# Minibinder variants against a jacalin-type lectin domain

The target is a jacalin-type lectin domain-containing protein from Oscillatoriophycideae.

Target sequence: MAIIKDSAGKQIQYVHGGLNPDGSQWCGEGFRAHKSWGGTYTIEFNRKFLKEPALMCTIYGDEEQTCQMSIAVVELFSFHFVCITSLPDIPCDCGFTFIAFGEI

Starting binder sequence: DNNPKKVVVMPAVSKKSSPEQIEAVAQINLAYMAEQLEGFGFTVASAEAEPVYDKKKEKLTMTFNFVLIDKNGVRIDEEFKLIVQ

This is the structural model for those sequences.
């Protein structure tokens, strides 16, 4: 987590994190996270953005099926996002990383 | 939903990823970050990505270095670190 402040006092927050398949956090700060049920993850920002942040997600893992997994963001708000990781036809636990950018 | 610019999904990364695949993901991350910073009103004067692999910890860190110019012409140097592995 970092904050960029310009000479006019505008502040941009950057939040980076990584989750294990079980929903535990293995890297990053500035958020809390949990897994609700298979493949569904909630990430809550410790400091909310002024509006919905820009968000980039990357599936991450060391399993053979990792290259077949996908991630879809199903909710994106100033204070959290919710995503689902899945195989082509079924939700399935998978690790991922994310980056969120936005004004605060 | 109808805001594809707000959410970008990147290619998967694993311990089997080649250096070329890792560099490609780093460049995509760099381009996305630069685009967002420009949307916030900065000029991106330079942007570099440096992947660093720690063989001992089996950990990849991507360091992104930006030189930004704000609307008042003031230079801001920013470093962002991602742990990918």
């Amino acid at each position: 987590m970092a904050i960029i402040k310009d000479s006019a006092g505008k502040q941009i927050q950057y939040v980076h994190g990584g989750l294990n398949p079980d929903g535990s956090q293995w890297c990053g700060e500035g958020f809390r996270a949990h897994k609700s049920w298979g493949g569904t993850y909630t990430i809550e920002f410790n400091r909310k953005f002024l509006k919905e942040p820009a968000l980039m997600c990357t599936i991450y893992g060391d399993e053979e099926q990792t290259c077949q997994m996908s991630i879809a963001v199903v909710e994106l708000f100033s204070f959290h996002f919710v995503c689902i990781t899945s195989l082509p036809d079924i939700p399935c636990d998978c690790g991922f990383t994310f980056i969120a950018f936005g004004e605060i | 939903d109808n805001n594809p610019k707000k959410v970008v999904v990147m290619p998967a990364v694993s311990k089997k990823s080649s250096p070329e695949q890792i560099e490609a993901v780093a460049q995509i991350n760099l381009a996305y970050m630069a685009e967002q910073l420009e949307g916030f009103g900065f000029t991106v004067a330079s942007a570099e990505a440096e992947p660093v692999y720690d063989k001992k910890k089996e950990k990849l860190t991507m360091t992104f270095n930006f030189v930004l110019i704000d609307k008042n012409g003031v230079r801001i140097d920013e470093e962002f670190k991602l742990i990918v592995q």

All structures and binding outcomes here are computed predictions, and none comes from an experiment.

## The binder's strands and the loops beside them

Q: Is the L82S variant predicted to retain, exceed or fall short of the binding of the starting design, the initial reference?

A: It retains it, and the reference stays. Binder L82, on strand 4, rests against target H16 and I99, while the smaller, polar serine reaches only I99. Binder Y32 also loses its hydrogen bond to the backbone of target L55. Leucine's bulk appears dispensable here.

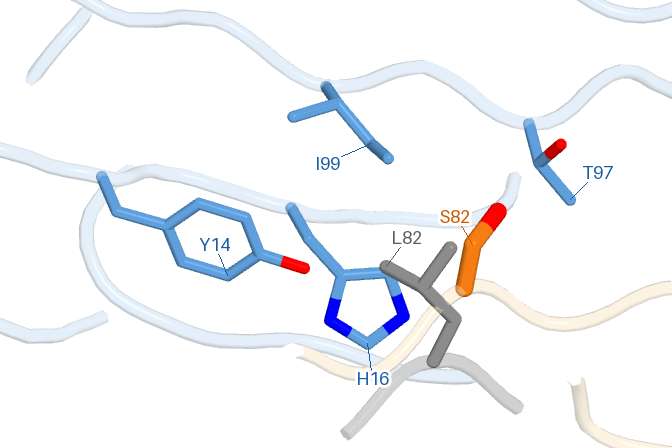
L82S beside target Y14, H16, T97 and I99, with the old side chain gray, the new one orange and target residues blue. Dashes in these pictures mark polar contacts in a single prediction; a bond that most other predictions lack is treated as absent in the text.

Q: What is the net effect on predicted binding when the reference takes on V8L and I83T?

A: Essentially none, so neither is kept. Binder L8 preserves strand 1's backbone hydrogen bonds to target L55 and C57 and adds contact with target M56. Binder T83 only grazes target W26 and C27, which isoleucine lies against. A gain may offset a loss, or both may matter little.

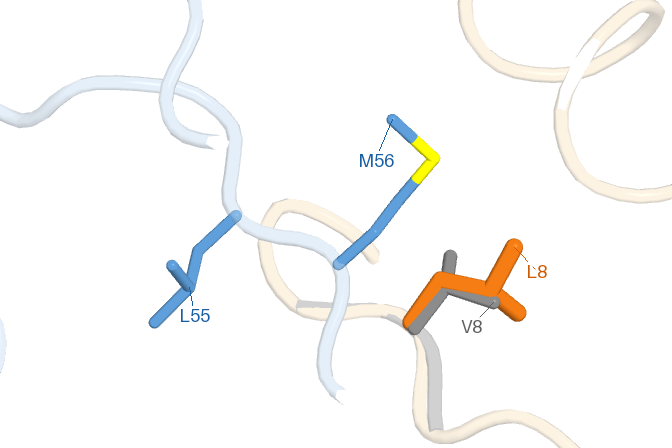
V8L with target L55 and M56.

Q: Would K15H with D70T be expected to make the binder bind any differently from the reference?

A: Yes, far more weakly, and the reference stays. The variant cannot be placed on the target with confidence, so it has no contacts to compare. In the reference, binder K15 only brushes target G61 and D62, whereas binder D70 hydrogen-bonds to the side chain and backbone of target S7, despite the like charge of target D6 nearby. Disrupting those bonds is a plausible cause, but neither mutation is tested alone.

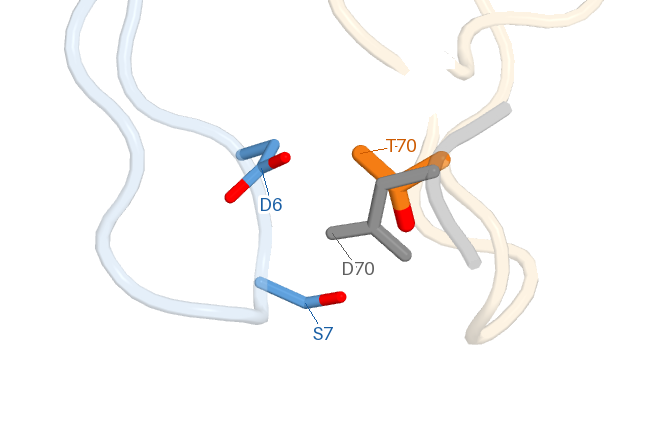
D70T with target D6 and S7.

Q: Does the variant with F42A and N72V retain, exceed or fall short of the reference's predicted binding?

A: It falls short and is set aside. Alanine gives up the contact between binder F42's ring and target D6, and valine's side chain cannot replace binder N72's hydrogen bond to target S7. Both mutations loosen the same patch, so either may be responsible.

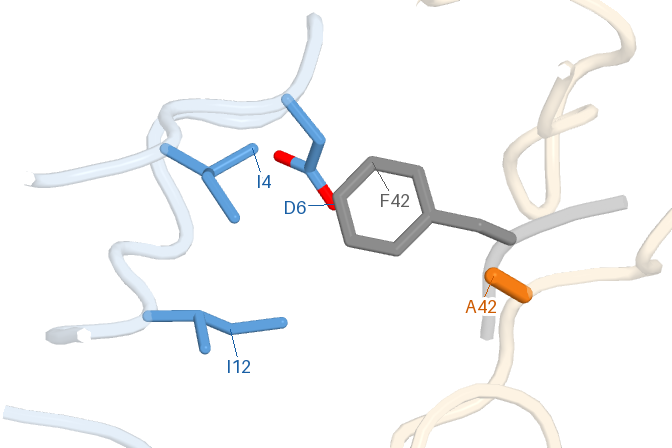
F42A with target I4, D6 and I12.

## The surface around target Y60

Q: What net effect do V13W and V84F have on modelled binding?

A: A net gain, and this variant becomes the reference. Binder W13 keeps valine's backbone hydrogen bonds to target I59 and G61 and adds contact with target Y60. Binder V84 scarcely reaches target W26 and Y60, but phenylalanine settles against both and against target T97. Larger side chains probably cover this aromatic surface better, though their shares cannot be separated.

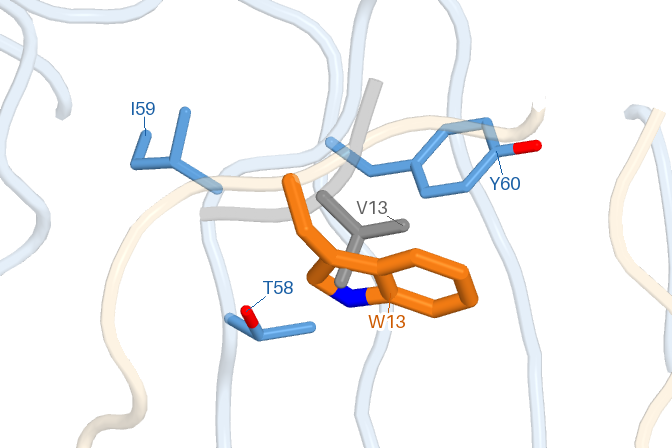
V13W with target T58, I59 and Y60.

Q: Would K15V with F84L change how the binder is predicted to bind?

A: Yes, it binds more weakly in the prediction, so the reference stands. Binder residue 15 loses its backbone hydrogen bond to target Y60. Binder L84 still meets target W26 and Y60 but misses T97, and binder S14 parts from target G61. Thinner contact across this region may explain the loss.

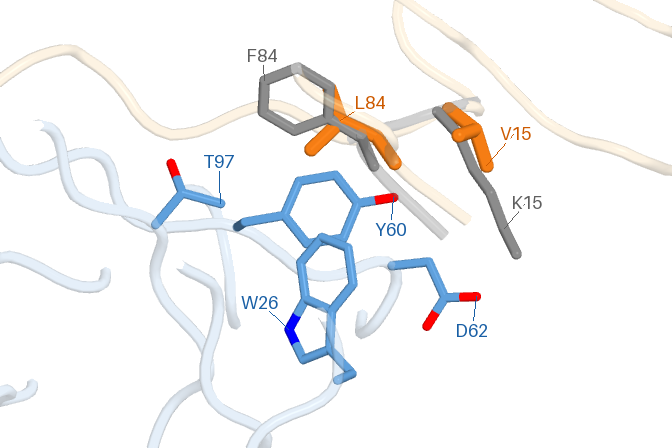
F84L and K15V with target W26, Y60, D62 and T97.

## Around the target's strand edge

Q: With Y32N and Q36I, does predicted binding match, exceed or fall short of the reference's?

A: It exceeds it, and both helix mutations are carried forward. Binder Y32 touches target L55, M56 and I99 and hydrogen-bonds to the L55 backbone, while asparagine keeps only the M56 contact. Binder I36 retains glutamine's contacts with target A54 and F101 and adds M56. Isoleucine plausibly suits this nonpolar patch better than a polar amide, but the gain belongs to the pair.

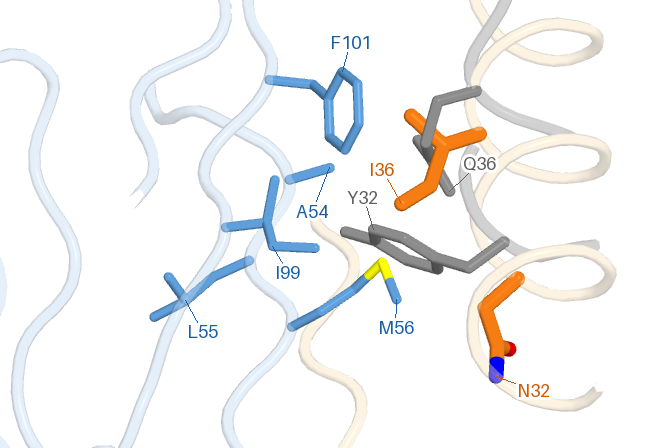
Y32N and Q36I with target A54, L55, M56, I99 and F101.

Q: What is the net effect of K5G on computed binding?

A: A net gain, making this the reference. Binder K5 hardly meets target E52, whereas G5 forms backbone hydrogen bonds with target E52 and P53. Glycine can adopt backbone angles that other residues resist, which may let the pairing between the chains extend further.

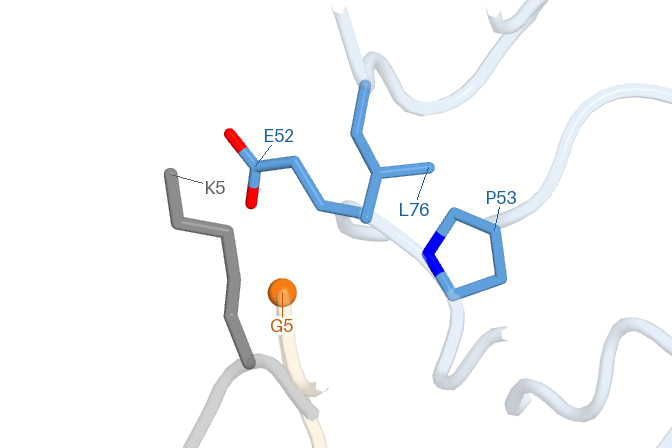
K5G with target E52, P53 and L76.

Q: Would M10A leave predicted binding any different from the reference's?

A: No, essentially no different, and methionine stays. Alanine loses contact with target M56 but still touches target T58 and keeps the backbone hydrogen bond to target C57. The backbone seems to matter more here than the long side chain.

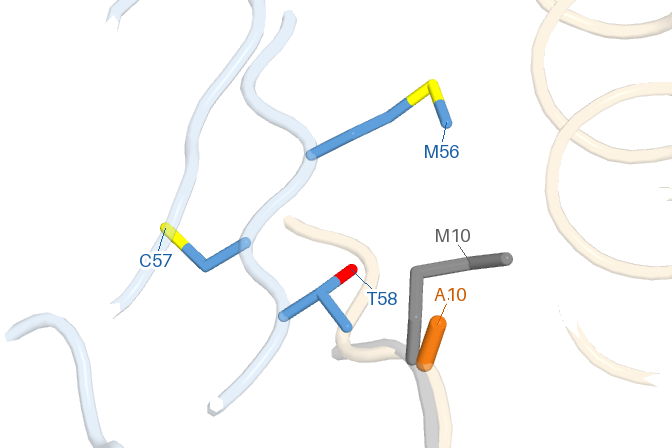
M10A with target M56, C57 and T58.

Q: Is the variant with G5Q and L82K expected to retain, exceed or fall short of the reference's binding?

A: It falls short and is not kept. Binder Q5 lacks glycine's backbone bonds to target E52 and P53. Binder K82 leaves target I99 and hydrogen-bonds to target T97, while binder F84 loses its contacts with target W26, Y60 and T97. Removing the helpful glycine probably contributes, and lysine may also displace the nearby ring.

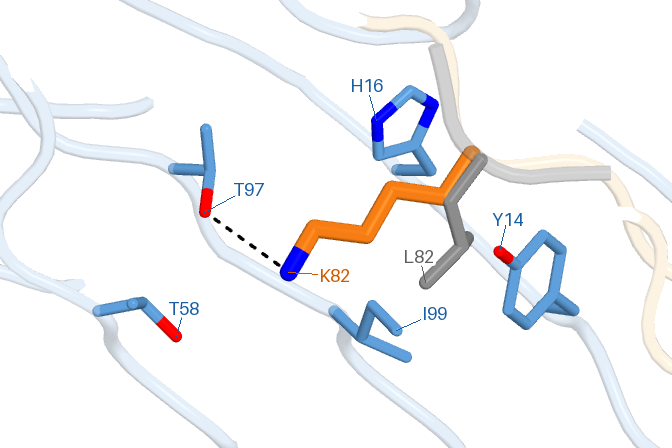
L82K with target Y14, H16, T58, T97 and I99.

Q: What is the net effect on predicted binding of altering the reference by W13L?

A: A net gain, and leucine joins the reference. It keeps tryptophan's backbone bonds to target I59 and G61 and its contact with target Y60, and also fits against target T58. Binder S14 and K15 now touch target T66 and Y60 respectively, although binder F84 loses target W26. A medium-sized hydrophobic side chain may let this loop sit closer.

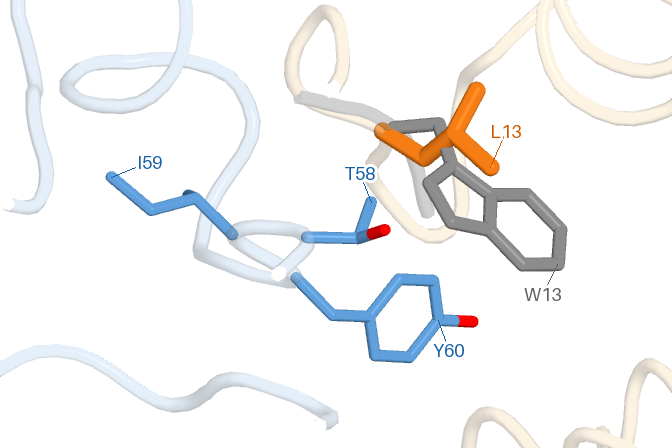
W13L with target T58, I59 and Y60.

## The binder's contact loops and strand 4

Q: Would F42L with E79K alter the modelled binding?

A: No, hardly at all, and the reference is unchanged. Binder L42 stays against target I12 but no longer reaches target D6. Binder residue 79 hydrogen-bonds to target Y14 through its backbone in both designs, which may be why reversing its charge is tolerated.

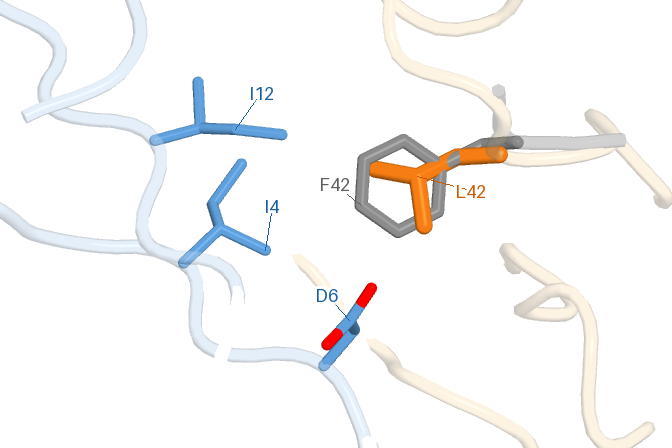
F42L with target I4, D6 and I12.

Q: Does P4A retain, exceed or fall short of the reference's predicted binding?

A: It retains it, and proline stays. Either residue leans on target K51, suggesting that this contact does not depend on proline's rigid ring.

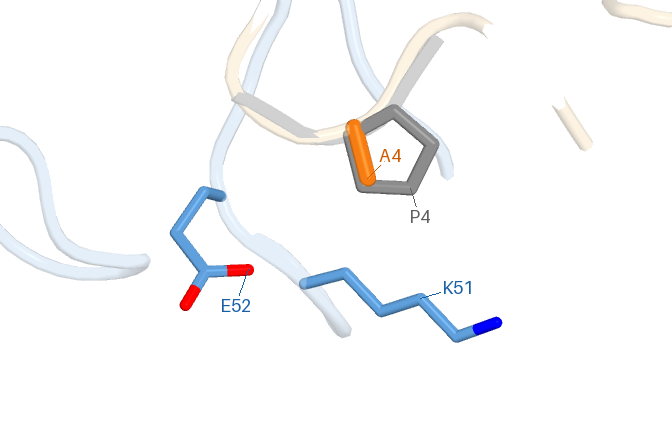
P4A with target K51 and E52.

Q: What net effect does L13G have on computed binding?

A: A large net loss, so leucine remains. Glycine gives up the contacts with target T58 and Y60 and the backbone bond to target G61, keeping only the bond to target I59. Binder S14 also leaves target T66. A side chain here probably both covers the surface and steadies the loop, since valine, tryptophan and leucine all preserve the G61 bond.

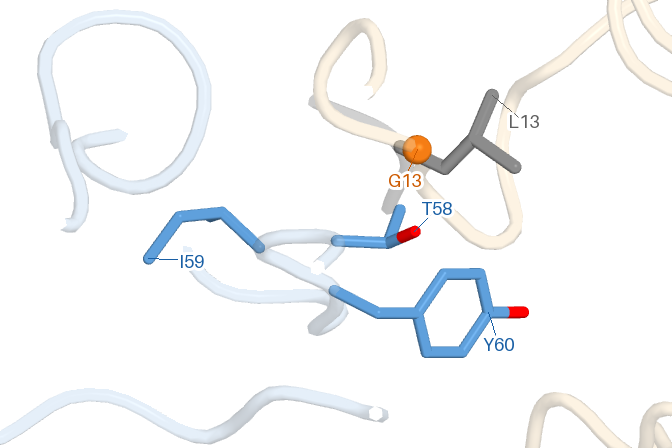
L13G with target T58, I59 and Y60.

Q: Would the binder be expected to bind any differently with L82A and Q85R?

A: Yes, more weakly, and neither is adopted. Binder residue 82 still touches target H16 and I99, and residue 85 still touches target W26, so their own contacts do not explain the result. Elsewhere, some contacts form and others disappear, including binder G5's backbone bond to target P53, but the cause is unclear.

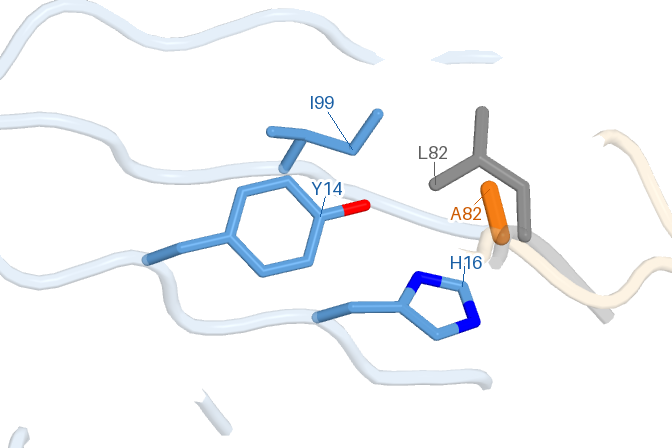
L82A with target Y14, H16 and I99.

Q: Does F42L alone retain, exceed or fall short of the reference's modelled binding?

A: It retains it, and the reference keeps phenylalanine. Leucine again holds target I12 while losing target D6. Neither an aromatic ring nor its contact with D6 appears necessary at this position.

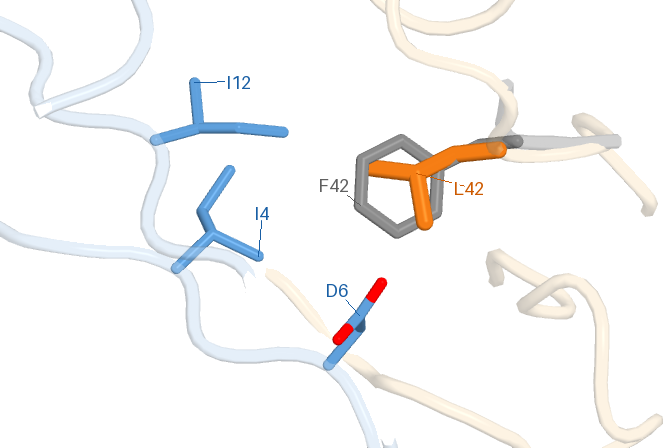
F42L on its own, with target I4, D6 and I12.

Q: What is the net effect of F80M and Q85F on predicted binding?

A: No appreciable effect, so the reference stands. Binder M80 keeps the ring's contacts with target Y14 and F101 but loses target I4. Binder residue 85 shifts from target W26 to Y60. Flexible, nonpolar methionine may be an adequate substitute, although the mutations could be compensating for each other.

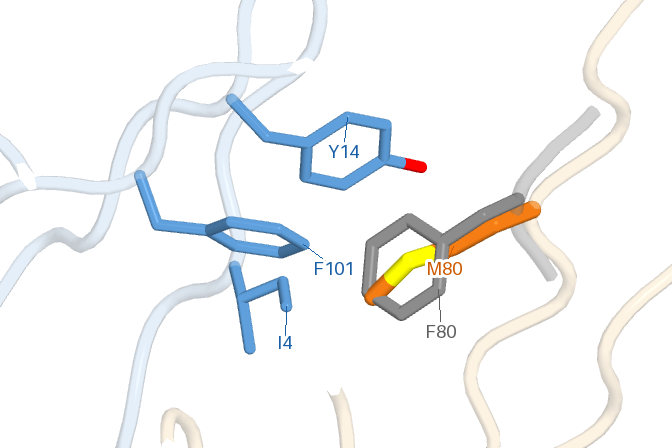
F80M with target I4, Y14 and F101.

Q: Would A12Q make any difference to predicted binding?

A: No, essentially none, and alanine stays. Glutamine keeps the contact with target I59, reaches target T66, and hydrogen-bonds to the backbones of target T66 and M69. Meanwhile binder S14 trades target T66 for E63. The new bonds may only repay the cost of taking polar groups out of water.

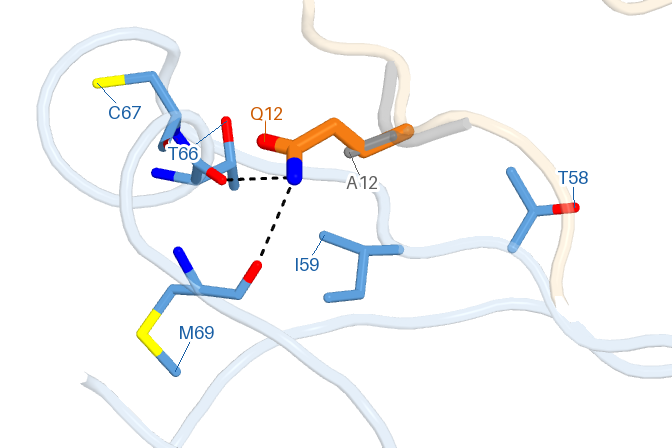
A12Q with target T58, I59, T66, C67 and M69.

## The whole interface

The best design overall is the reference established by W13L. It differs from the start by K5G, V13L, Y32N, Q36I and V84F. Its predicted binding is far better than the start's, and its interface is modelled with confidence.

Final binder sequence: DNNPGKVVVMPALSKKSSPEQIEAVAQINLANMAEILEGFGFTVASAEAEPVYDKKKEKLTMTFNFVLIDKNGVRIDEEFKLIFQ

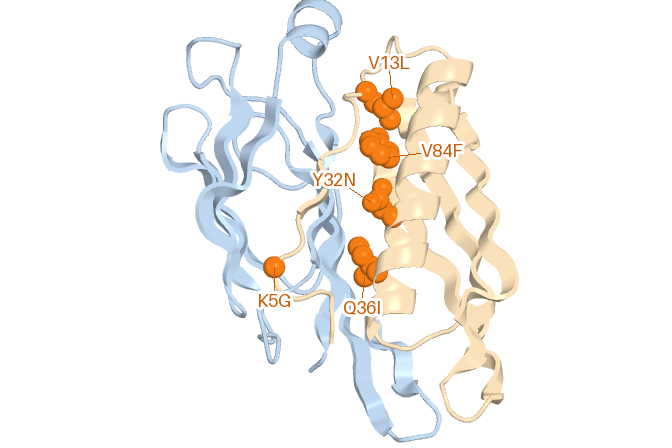
The final complex, with the target pale blue, the binder pale orange and side chains that differ from the start as orange spheres.

The predictions favor a binder whose residues 5, 6, 8, 10 and 13 pair, backbone to backbone, with the target stretch from E52 to G61. Glycine is preferred at binder position 5, while position 13 wants a hydrophobic side chain, with leucine ahead of tryptophan. Positions 4 and 10 tolerate alanine, and extra hydrogen bonds from position 12 bring no evident benefit.

They also favor nonpolar cover for the target surface around M56, I99 and F101, supplied by binder M33, I36, F40 and F80. Binder I36 is supported as a pair with N32. Binder F84, near target Y60 and T97, is likewise supported only by paired mutations. Position 42 accepts phenylalanine or leucine, and polar D70 and N72 are worth keeping for their hydrogen bonds to target S7.

The predictions argue most strongly against glycine at binder position 13 and against K15H with D70T. They also disfavor F42A with N72V, K15V with F84L, G5Q with L82K, and L82A with Q85R, although the neutral L82S result suggests that position 82 need not be large.